The target is a type II toxin-antitoxin system RelE/ParE family toxin from Lacticaseibacillus.

Target sequence: MEIRFSSRKLARQLLDQSMRVRAFGWVRARRLAMRLDELTAAETLHEISRYPPVRLHILIGDRAGLCAVDVTANWRLVFAGANDYGVRTTDDAVTTKVLLIAVEDYH

Starting nanobody, numbered sequentially along the chain: QVQLQESGGGLVQSGGSLRLSCAASRNTYIPNIMGWYRQAPGNQRELVASILNDGITNYVDSVKGRFTISRDIAENTVYLQMNSLNPEDTAVYYCKGLKGHSRTLKGYWGKGTQVTVSS

A model of the two together, with the target as the first chain:
Amino acid sequence: MEIRFSSRKLARQLLDQSMRVRAFGWVRARRLAMRLDELTAAETLHEISRYPPVRLHILIGDRAGLCAVDVTANWRLVFAGANDYGVRTTDDAVTTKVLLIAVEDYH
Amino acid sequence: QVQLQESGGGLVQSGGSLRLSCAASRNTYIPNIMGWYRQAPGNQRELVASILNDGITNYVDSVKGRFTISRDIAENTVYLQMNSLNPEDTAVYYCKGLKGHSRTLKGYWGKGTQVTVSS
């Protein structure tokens, strides 16, 4: 899928090894690298696992319409999906574009 | 304009080995992620293996233990060592590089190299 980042800081943190380790530690940095690789390799979001350890899911409440994948038990990578035309969607079969928003601790 | 060039493809007997190489046309192009993909006739292009510039690797299950991806950052080259080849590995193999530009991760494909495994 096509990957974009909500900020240059997030792009550096996810794409640069030393920045990724400094920001998130070794374990989370390794998992984030795996998640980024999986998202870049997939043609659509439908190819991303809904089962552990990835557990793709749609967020609810004030974050409705956003997606997340697990990084560790308490950490997730949050993003928005879009189709080929750049229109926001939660239909994973037509999601070909991803905007990465945050890596966050959630309890 | 960046071009990726694959080499090392060819015809090999079942159980044999091949080593693929992928080099960029420009030494200043240093991808954040490098990967090998393959496409058999009538199939979609699928990931085979990937490597980040920090050495983290990922493999599709069908090649684990048989294929090894490696990267020489100084030579800006990625390799795929393919051992214990079987006819199901027959495909065109593509190198892909992904590089960050501000807030965008841009992908560039090689032209592909044919790998044919005879029984």
């Amino acid at each position: 899928m096509e990957i974009r980042f909500s900020s240059r800081k997030l792009a550096r943190q996810l794409l640069d090894q030393s920045m990724r380790v400094r920001a998130f530690g070794w374990v989370r940095a390794r998992r984030l690298a795996m998640r980024l690789d999986e998202l870049t390799a997939a043609e659509t979001l439908h190819e991303i696992s809904r089962y552990p350890p990835v557990r793709l899911h749609i967020l609810i409440g004030d974050r409705a319409g956003l997606c997340a994948v697990d990084v560790t038990a308490n950490w997730r990578l949050v993003f928005a999906g879009a189709n080929d035309y750049g229109v926001r969607t939660t239909d994973d079969a037509v999601t070909t574009k991803v905007l990465l928003i945050a890596v966050e601790d959630y309890h | 304009q960046v071009q990726l060039q694959e080499s090392g493809g060819g015809l090999v007997q079942s159980g044999g080995s091949l080593r693929l190489s992928c080099a960029a046309s420009r030494n200043t192009y240093i991808p954040n992620i490098m990967g090998w993909y393959r496409q058999a006739p009538g199939n979609q292009r699928e990931l085979v293996a990937s490597i980040l510039n920090d050495g983290i690797t990922n493999y599709v299950d069908s090649v684990k233990g048989r294929f090894t991806i490696s990267r020489d950052i100084a030579e800006n080259t990625v390799y795929l060592q393919m051992n214990s080849l079987n006819p199901e590995d027959t495909a065109v193999y593509y190198c892909k590089g992904l590089k960050g530009h501000s807030r965008t991760l841009k992908g560039y494909w090689g032209k592909g190299t044919q790998v044919t495994v005879s029984s």

All structures and outcomes here are computed predictions, plausible but never confirmed by measurement.

## Variant 1

The reference, meaning the best design so far, is at first the starting nanobody. Its Asn53 grazes the target's Leu15 and Gln17, while Lys106 has no steady contact. Are Asn53 to Gly and Lys106 to Arg predicted to undermine what it already does well?

No, they build on it, and both are carried forward. Arg106 forms a salt bridge with the target's Glu2, which plausibly helps. However, Gly53 makes no steady contact and the whole pose shifts, so the credit is uncertain.

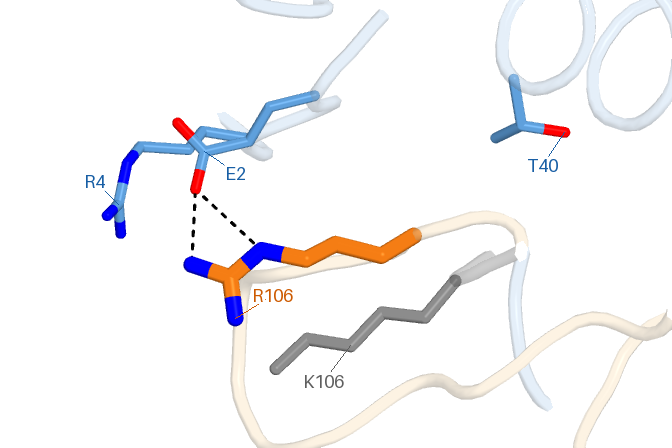
Lys106 to Arg near the target's Glu2, Arg4 and Thr40, with the old binder laid onto the new pose (old side chain gray, new orange, target blue). In every panel, a dashed line is a polar contact in that particular model; the text follows the consensus of the predictions, so the two can differ.

## Variant 2

The binder's Ile56 rests on the target's Trp26 and Arg30. Arg103 shares a backbone hydrogen bond with the target's Phe5 and lies against Ser7 and the like-charged Arg8. What is the predicted verdict on Ile56 to Leu and Arg103 to Tyr?

Strongly detrimental. Both replacements keep the same partners and the charge repulsion disappears, so the contacts leave this loss unexplained.

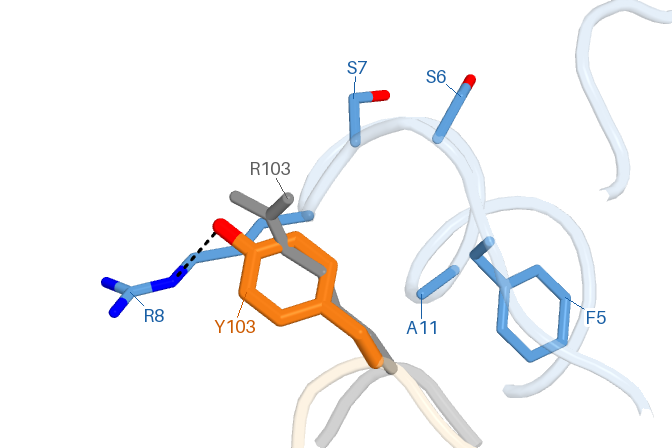
Arg103 to Tyr beside the target's Phe5, Ser7 and Arg8.

## Variant 3

Ile56 still rests on the target's Trp26 and Arg30, and the binder's His101 has no steady partner. Would Ile56 to Tyr and His101 to Asp be expected to raise or lower binding?

Raise it greatly, most likely, and this becomes the reference. Tyr56 lies against the target's Arg30, where an aromatic face may suit arginine's flat, charged end. Asp101 only brushes the target's Phe5 and Leu15, and the binder's Arg103 loses its backbone bond and its contact with Arg8. Neither edit can be credited alone.

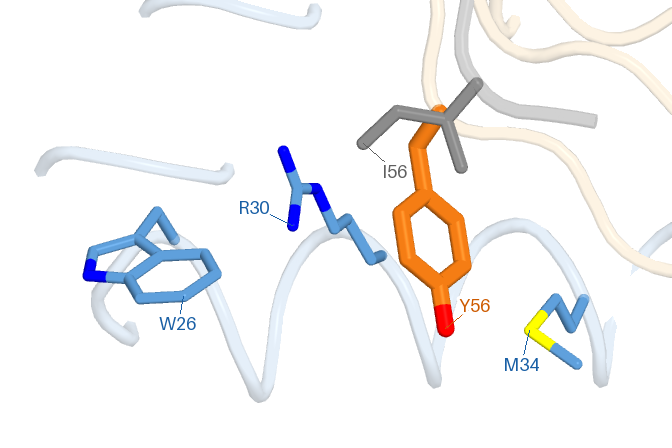
Ile56 to Tyr among the target's Trp26, Arg30 and Met34.

## Variant 4

The binder's Asp54 forms a salt bridge with the target's Arg30. Leu105 bonds backbone to backbone with the target's Ile3 and nestles against Ile3, Phe5 and Leu15. Do Asp54 to Leu and Leu105 to Arg make a predicted stronger binder, a weaker one, or no change?

A much weaker one, with no reliable bound structure. Removing a charge pair and pushing a charge into a hydrophobic patch could each be responsible.

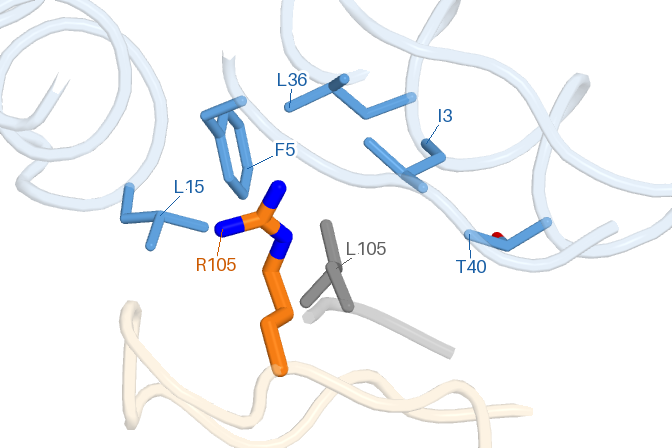
Leu105 to Arg, laid onto the earlier pose, near the target's Ile3, Phe5 and Leu15.

## Variant 5

In CDR1, Thr28 and Tyr29 make no steady contact, Pro31 leans on the target's Leu15, and Asn32 hydrogen-bonds to the target's Gln17. Are Thr28 to Ile, Tyr29 to Ser, Pro31 to Gly and Asn32 to Ile predicted to undermine the reference?

No, they improve on it, and all four are kept. Ile32 takes over the contact with Leu15, Gly31 skims the target's Gln17 and Arg20, and positions 28 and 29 remain unengaged. A more flexible loop presenting a hydrophobic side chain to Leu15 may explain the gain.

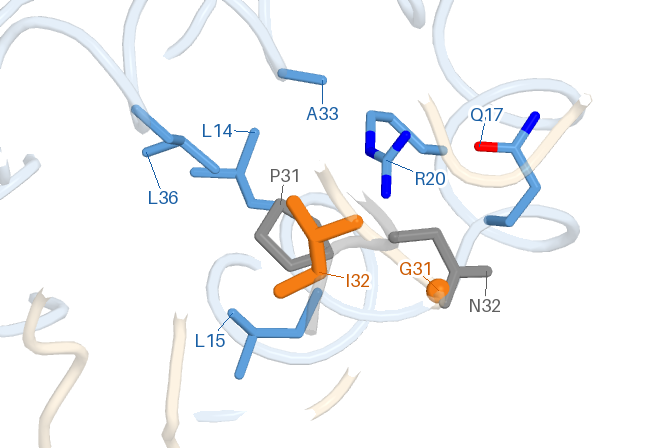
Asn32 to Ile and Pro31 to Gly near the target's Leu15, Gln17 and Arg20.

## Variant 6

The binder's Ile33 contacts the target's Met34 and Asp37, Leu52 covers Arg30, Ala33 and Met34, and Leu98 meets Thr40. Asp101 is only lightly engaged. What is the predicted verdict on Ile33 to Tyr, Leu52 to Gln, Leu98 to Phe and Asp101 to Arg?

Severely detrimental, and the binder finds no convincing placement. Its aliphatic side chains probably fit the target's helix too closely to accept this much added bulk and polarity.

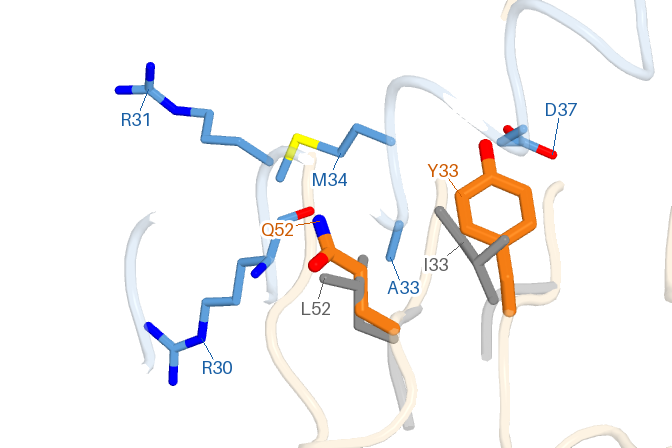
Leu52 to Gln and Ile33 to Tyr, laid onto the earlier pose, by the target's Arg30, Ala33, Met34 and Asp37.

## Variant 7

The binder's Ile32, Asn58 and Leu98 touch the target's Leu15, Met34 and Thr40 respectively, and Gly100 grazes Leu15. Should Ile32 to Val, Asn58 to Phe, Leu98 to Ala and Gly100 to Thr raise or lower predicted binding?

Lower it sharply, most likely. Phe58 and Thr100 keep the old contacts, but Val32 hardly reaches Leu15 and Ala98 lets go of Thr40. The binder's Lys96 also loses a hydrogen bond to the target's Asp37 backbone. The shorter side chains may leave gaps.

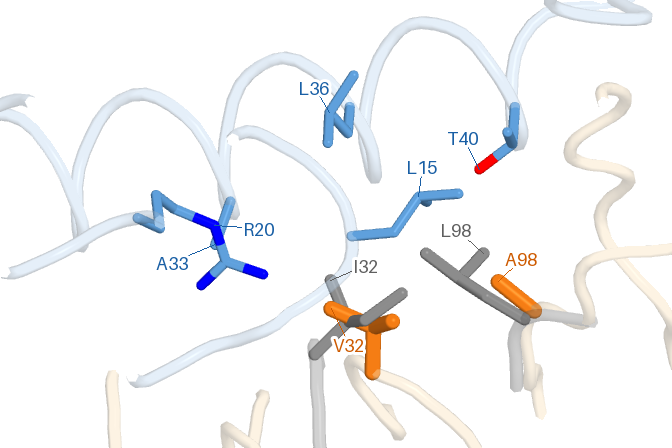
Ile32 to Val and Leu98 to Ala near the target's Leu15, Arg20 and Thr40.

## Variant 8

The binder's Arg103 now only skims the target's Ile3, Arg4 and Phe5, while Arg106 pairs with Glu2. Where do Arg103 to Phe and Arg106 to Glu belong: predicted stronger, weaker or unchanged?

Weaker. Phe103 regains the backbone bond to Phe5, but Glu106 puts a negative charge beside the target's Glu2. Replacing attraction with repulsion is the likelier cause.

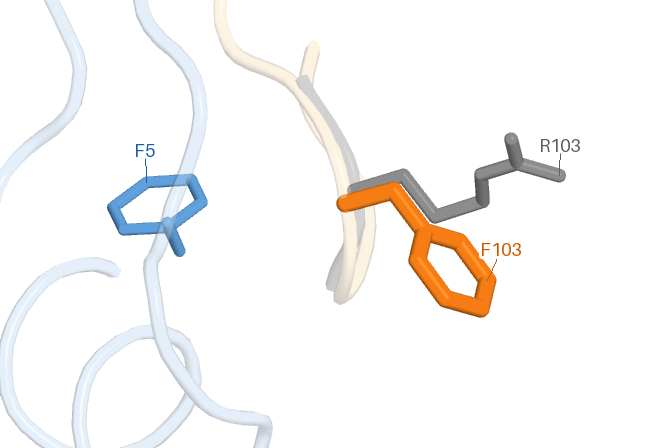
Arg103 to Phe beside the target's Phe5.

## Variant 9

The binder's Tyr56 covers the target's Arg30 and Met34, and Leu105 sits among Ile3, Phe5, Leu15 and Leu36. Asp101 and Arg103 make glancing contacts. Are Tyr56 to Ile, Asp101 to Phe, Arg103 to Ser and Leu105 to Thr predicted to undermine the reference?

Yes, badly, leaving no dependable model of the complex. Threonine is probably too small and polar for the leucine's patch, though losing the ring at 56 may also count.

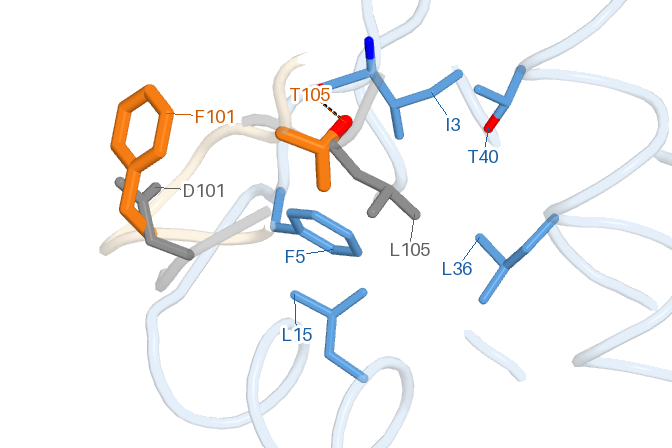
Leu105 to Thr and Asp101 to Phe near the target's Ile3, Phe5, Leu15 and Leu36.

## Variant 10

The binder's Lys96 forms a salt bridge with the target's Asp37, hydrogen-bonds to its backbone and to Thr40, and touches Ala41. Ile32 meets Leu15, Tyr56 covers Arg30 and Met34, and Thr104 skims the target's first strand. What is the predicted verdict on Ile32 to Met, Tyr56 to Trp, Lys96 to Leu and Thr104 to Arg?

Detrimental. Met32 adds a contact with the target's Leu36, Trp56 keeps the tyrosine's partners, and Arg104 pairs with the target's Glu2 while crowding the positive Arg4. Leu96 retains only Ala41, and the lost polar bonds probably outweigh the additions.

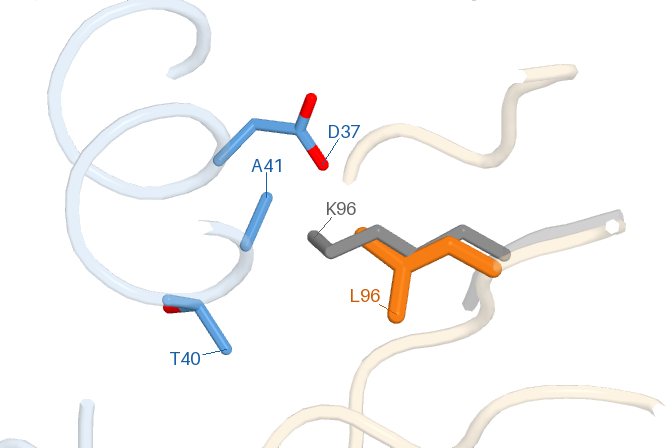
Lys96 to Leu beside the target's Asp37, Thr40 and Ala41.

## Variant 11

With the binder's Ile32 on the target's Leu15 and Arg106 paired with Glu2, would Ile32 to Leu and Arg106 to Lys be expected to raise or lower binding?

Neither; it would likely stay about level, so the reference stands. Leu32 moves to the target's Ala33, and Lys106 touches Glu2 without a salt bridge. Unless the edits offset each other, both positions accept similar chemistry and that bridge is dispensable.

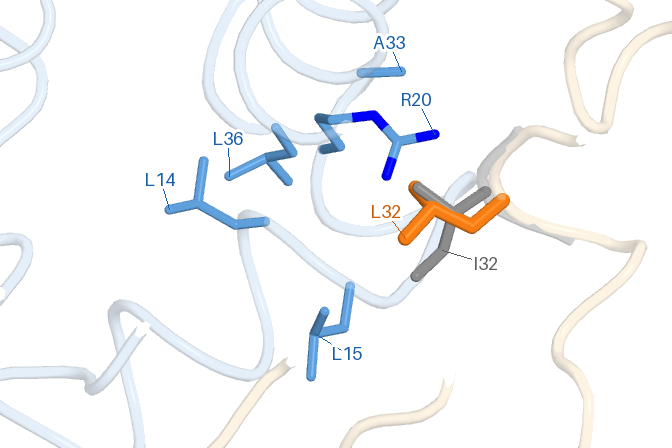
Ile32 to Leu near the target's Leu15, Ala33 and Leu36.

## Variant 12

Ile32 contacts the target's Leu15, and the binder's Lys96 holds Asp37, Thr40 and Ala41. Do Ile32 to Val and Lys96 to Gln give a predicted stronger binder, a weaker one, or no change?

A far weaker one. Val32 touches Leu15 and the target's Ala33, but Gln96 merely brushes the lysine's partners. This suggests that polarity alone is not enough at 96, without lysine's charge and reach.

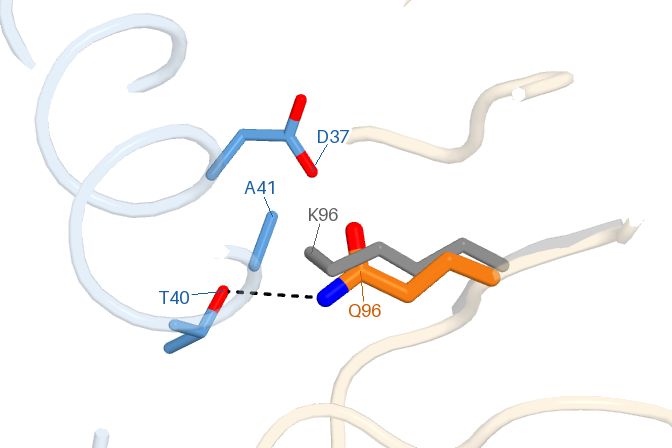
Lys96 to Gln beside the target's Asp37, Thr40 and Ala41.

## Variant 13

The binder's Asn58 touches the target's Met34, and Lys96 bonds to Asp37 and Thr40. Arg103 skims the target's first strand and Gly107 grazes Thr40. Are Asn58 to Thr, Lys96 to Tyr, Arg103 to Trp and Gly107 to Tyr predicted to undermine the reference?

Yes, heavily. Trp103 makes the backbone bond to the target's Phe5, and Tyr107 hydrogen-bonds to Asp37 and the Ala41 backbone. Yet Thr58 and Tyr96 disengage, and the binder's Tyr37 loses its hold on the target's Asp37 and Ala41. Neutral hydrogen bonds apparently cannot replace the lysine's charge pair.

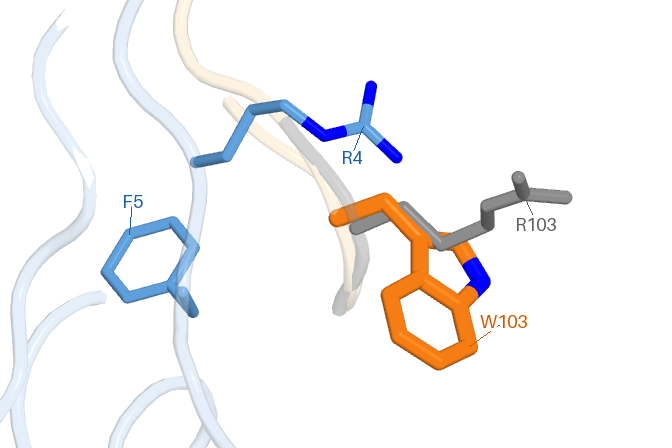
Arg103 to Trp beside the target's Arg4 and Phe5.

## Variant 14

The binder's Asp54 pairs with the target's Arg30, and Leu105 fills the patch around Ile3 and Phe5. Thr104 and Gly107 scarcely touch the target. What is the predicted verdict on Asp54 to Tyr, Thr104 to Glu, Leu105 to Ser and Gly107 to His?

Very detrimental, and no credible pose emerges. Serine would leave the hydrophobic patch largely uncovered, a likely contributor alongside the lost salt bridge.

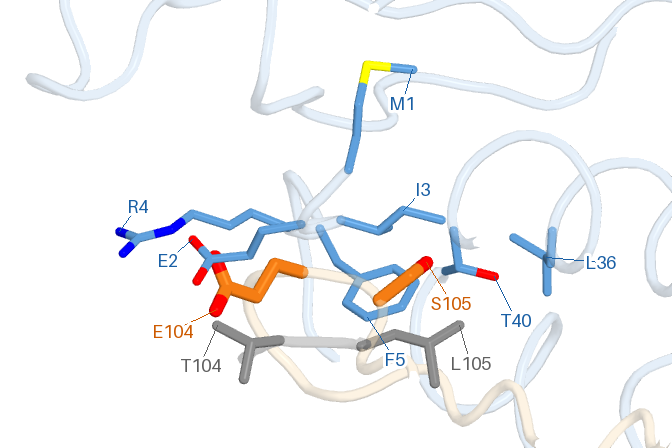
Leu105 to Ser and Thr104 to Glu, laid onto the earlier pose, by the target's Glu2, Ile3, Phe5 and Leu36.

## Variant 15

Given the binder's Asp54 on the target's Arg30 and Leu98 on Thr40, would Asp54 to Tyr and Leu98 to Gln be expected to raise or lower binding?

Lower it, most likely. Tyr54 settles against the target's Gln17 and Trp26, and Gln98 hydrogen-bonds to Thr40. These seem to be poor compensation for the salt bridge and for contacts lost nearby, where the binder's Ile32 leaves Leu15 and Ile33 leaves Met34.

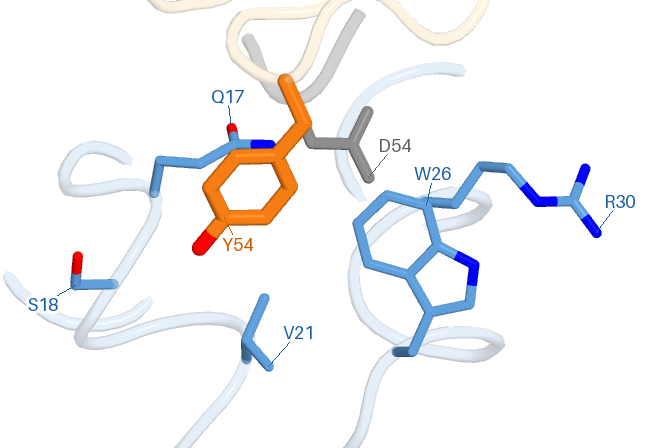
Asp54 to Tyr near the target's Gln17, Trp26 and Arg30.

## Variant 16

The binder's Lys96 bonds to the target's Asp37 and Thr40, and Leu98 presses on Thr40 too. Are Lys96 to Ile and Leu98 to Thr predicted to give a stronger binder, a weaker one, or no change?

A much weaker one. Ile96 keeps only the target's Ala41, and Thr98 hardly reaches Asp37 or Thr40. Giving up both charge and packing probably loosens the grip on this end of the helix.

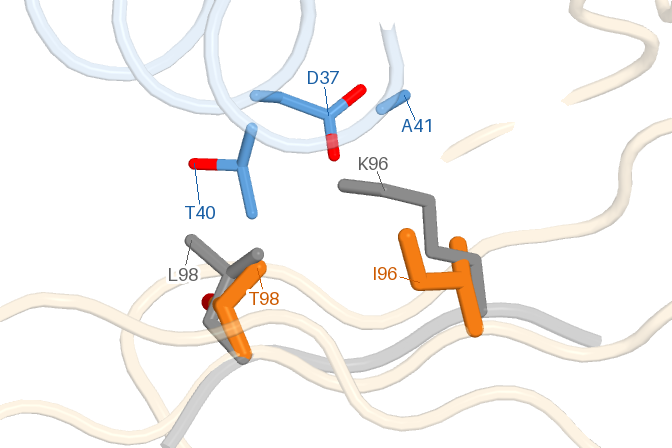
Lys96 to Ile and Leu98 to Thr beside the target's Asp37, Thr40 and Ala41.

## Variant 17

The binder's Gly100 grazes the target's Leu15, and Leu105 nestles among Ile3, Phe5, Leu15 and Leu36. Are Gly100 to Ser and Leu105 to Asp predicted to undermine the reference?

Yes, drastically, with no trustworthy bound arrangement. Burying a carboxylate among hydrophobic side chains is costly, which makes Asp105 the main suspect.

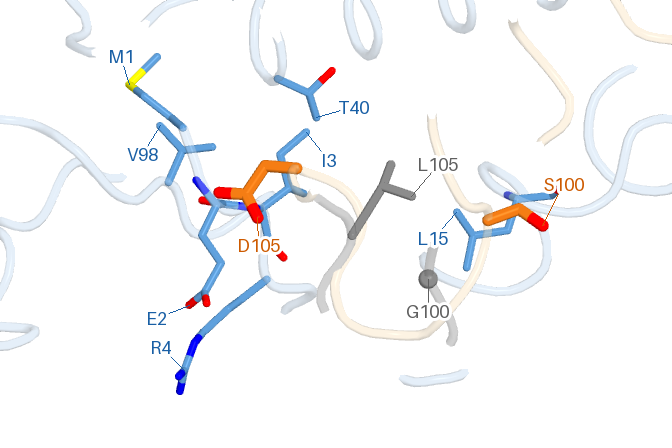
Leu105 to Asp and Gly100 to Ser, laid onto the earlier pose, near the target's Ile3, Leu15 and Thr40.

## Variant 18

The binder's Gly31 skims the target's Gln17 and Arg20, Ile33 meets Met34 and Asp37, Tyr56 covers Arg30 and Met34, and Arg106 pairs with Glu2. What is the predicted verdict on Gly31 to Asn, Ile33 to Pro, Tyr56 to Leu and Arg106 to Asn?

Highly detrimental, and the complex cannot be modelled with confidence. Proline may distort the end of CDR1, while the ring at 56 and the charge at 106 vanish in the same step.

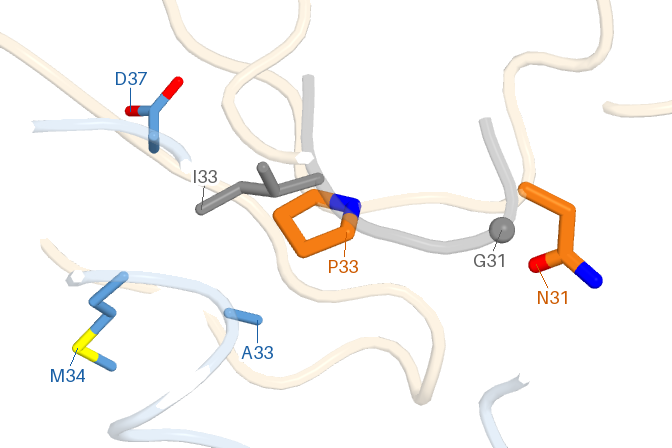
Ile33 to Pro and Gly31 to Asn, laid onto the earlier pose, near the target's Ala33, Met34 and Asp37.

## Variant 19

The binder's Ile33 touches the target's Met34 and Asp37, Asn58 touches Met34, Arg103 skims the first strand, and Leu105 fills the hydrophobic patch. Would Ile33 to Asp, Asn58 to Ile, Arg103 to Glu and Leu105 to Ile be expected to raise or lower binding?

Lower it greatly, most likely. Ile58 keeps Met34, Glu103 bonds to the target's Phe5 backbone, and Ile105 holds the patch except for Leu36. Asp33 abandons the helix contacts for a salt bridge with the target's Arg20, and the binder's Ile32 loses Leu15. The lost packing probably costs more than the new charge pair returns.

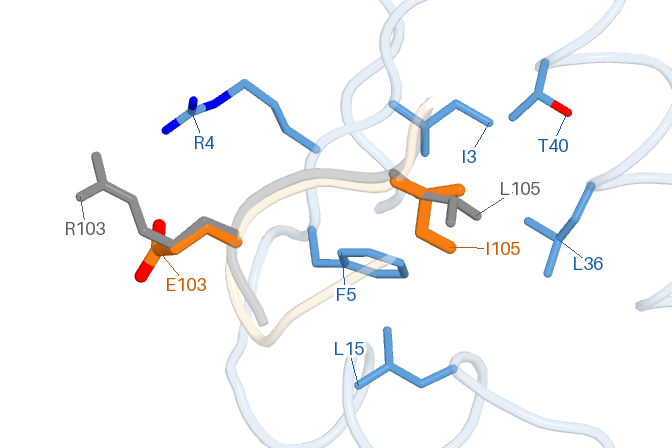
Leu105 to Ile and Arg103 to Glu near the target's Ile3, Phe5, Leu15 and Leu36.

## What the predictions favor

The best design overall is variant 5, which carries the edits of variants 1 and 3 along with its own. It is predicted to bind far better than the starting nanobody, through a confidently modelled interface.

Its sequence: QVQLQESGGGLVQSGGSLRLSCAASRNISIGIIMGWYRQAPGNQRELVASILGDGYTNYVDSVKGRFTISRDIAENTVYLQMNSLNPEDTAVYYCKGLKGDSRTLRGYWGKGTQVTVSS

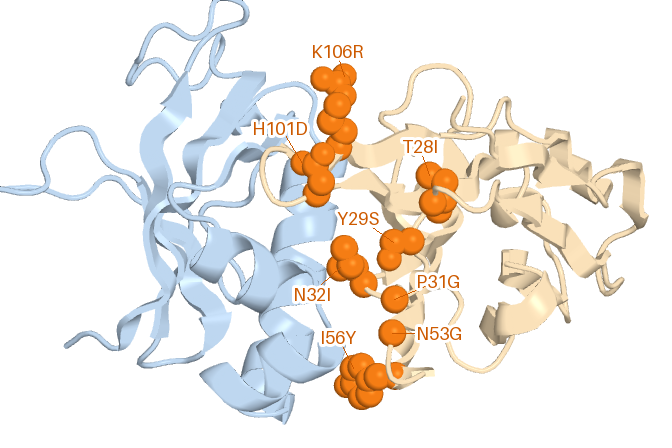
The final complex, with the target pale blue, the binder pale orange and side chains that differ from the start as orange spheres.

No edit is tested alone, so the preferences are inferred from patterns. The clearest are in CDR3. The predictions favor leucine at binder position 105, bonded to the backbone of the target's Ile3 and tucked against Ile3, Phe5, Leu15 and Leu36. Every variant with a polar or charged residue there loses its pose. They also favor lysine at 96, facing the target's Asp37 and Thr40, since every variant replacing it falls behind.

Along the target's helix from Arg30 to Ala41, the favored binder has aliphatic Ile33, Leu52 and Leu98, with aromatic Tyr56 and acidic Asp54 on Arg30. Its Asn58 touches Met34, and framework residues Tyr37 and Trp109 meet Ala41. Isoleucine or leucine suits binder position 32, and a positive side chain suits 106, near the target's Glu2.

The predictions disfavor an acid at 106, a smaller side chain at 98, and trading established packing or the charges at 54 and 96 for new contacts elsewhere. The backbone bond from position 103 to the target's Phe5 is a poor guide, as it disappears in a much improved design and returns in several predicted to be weaker.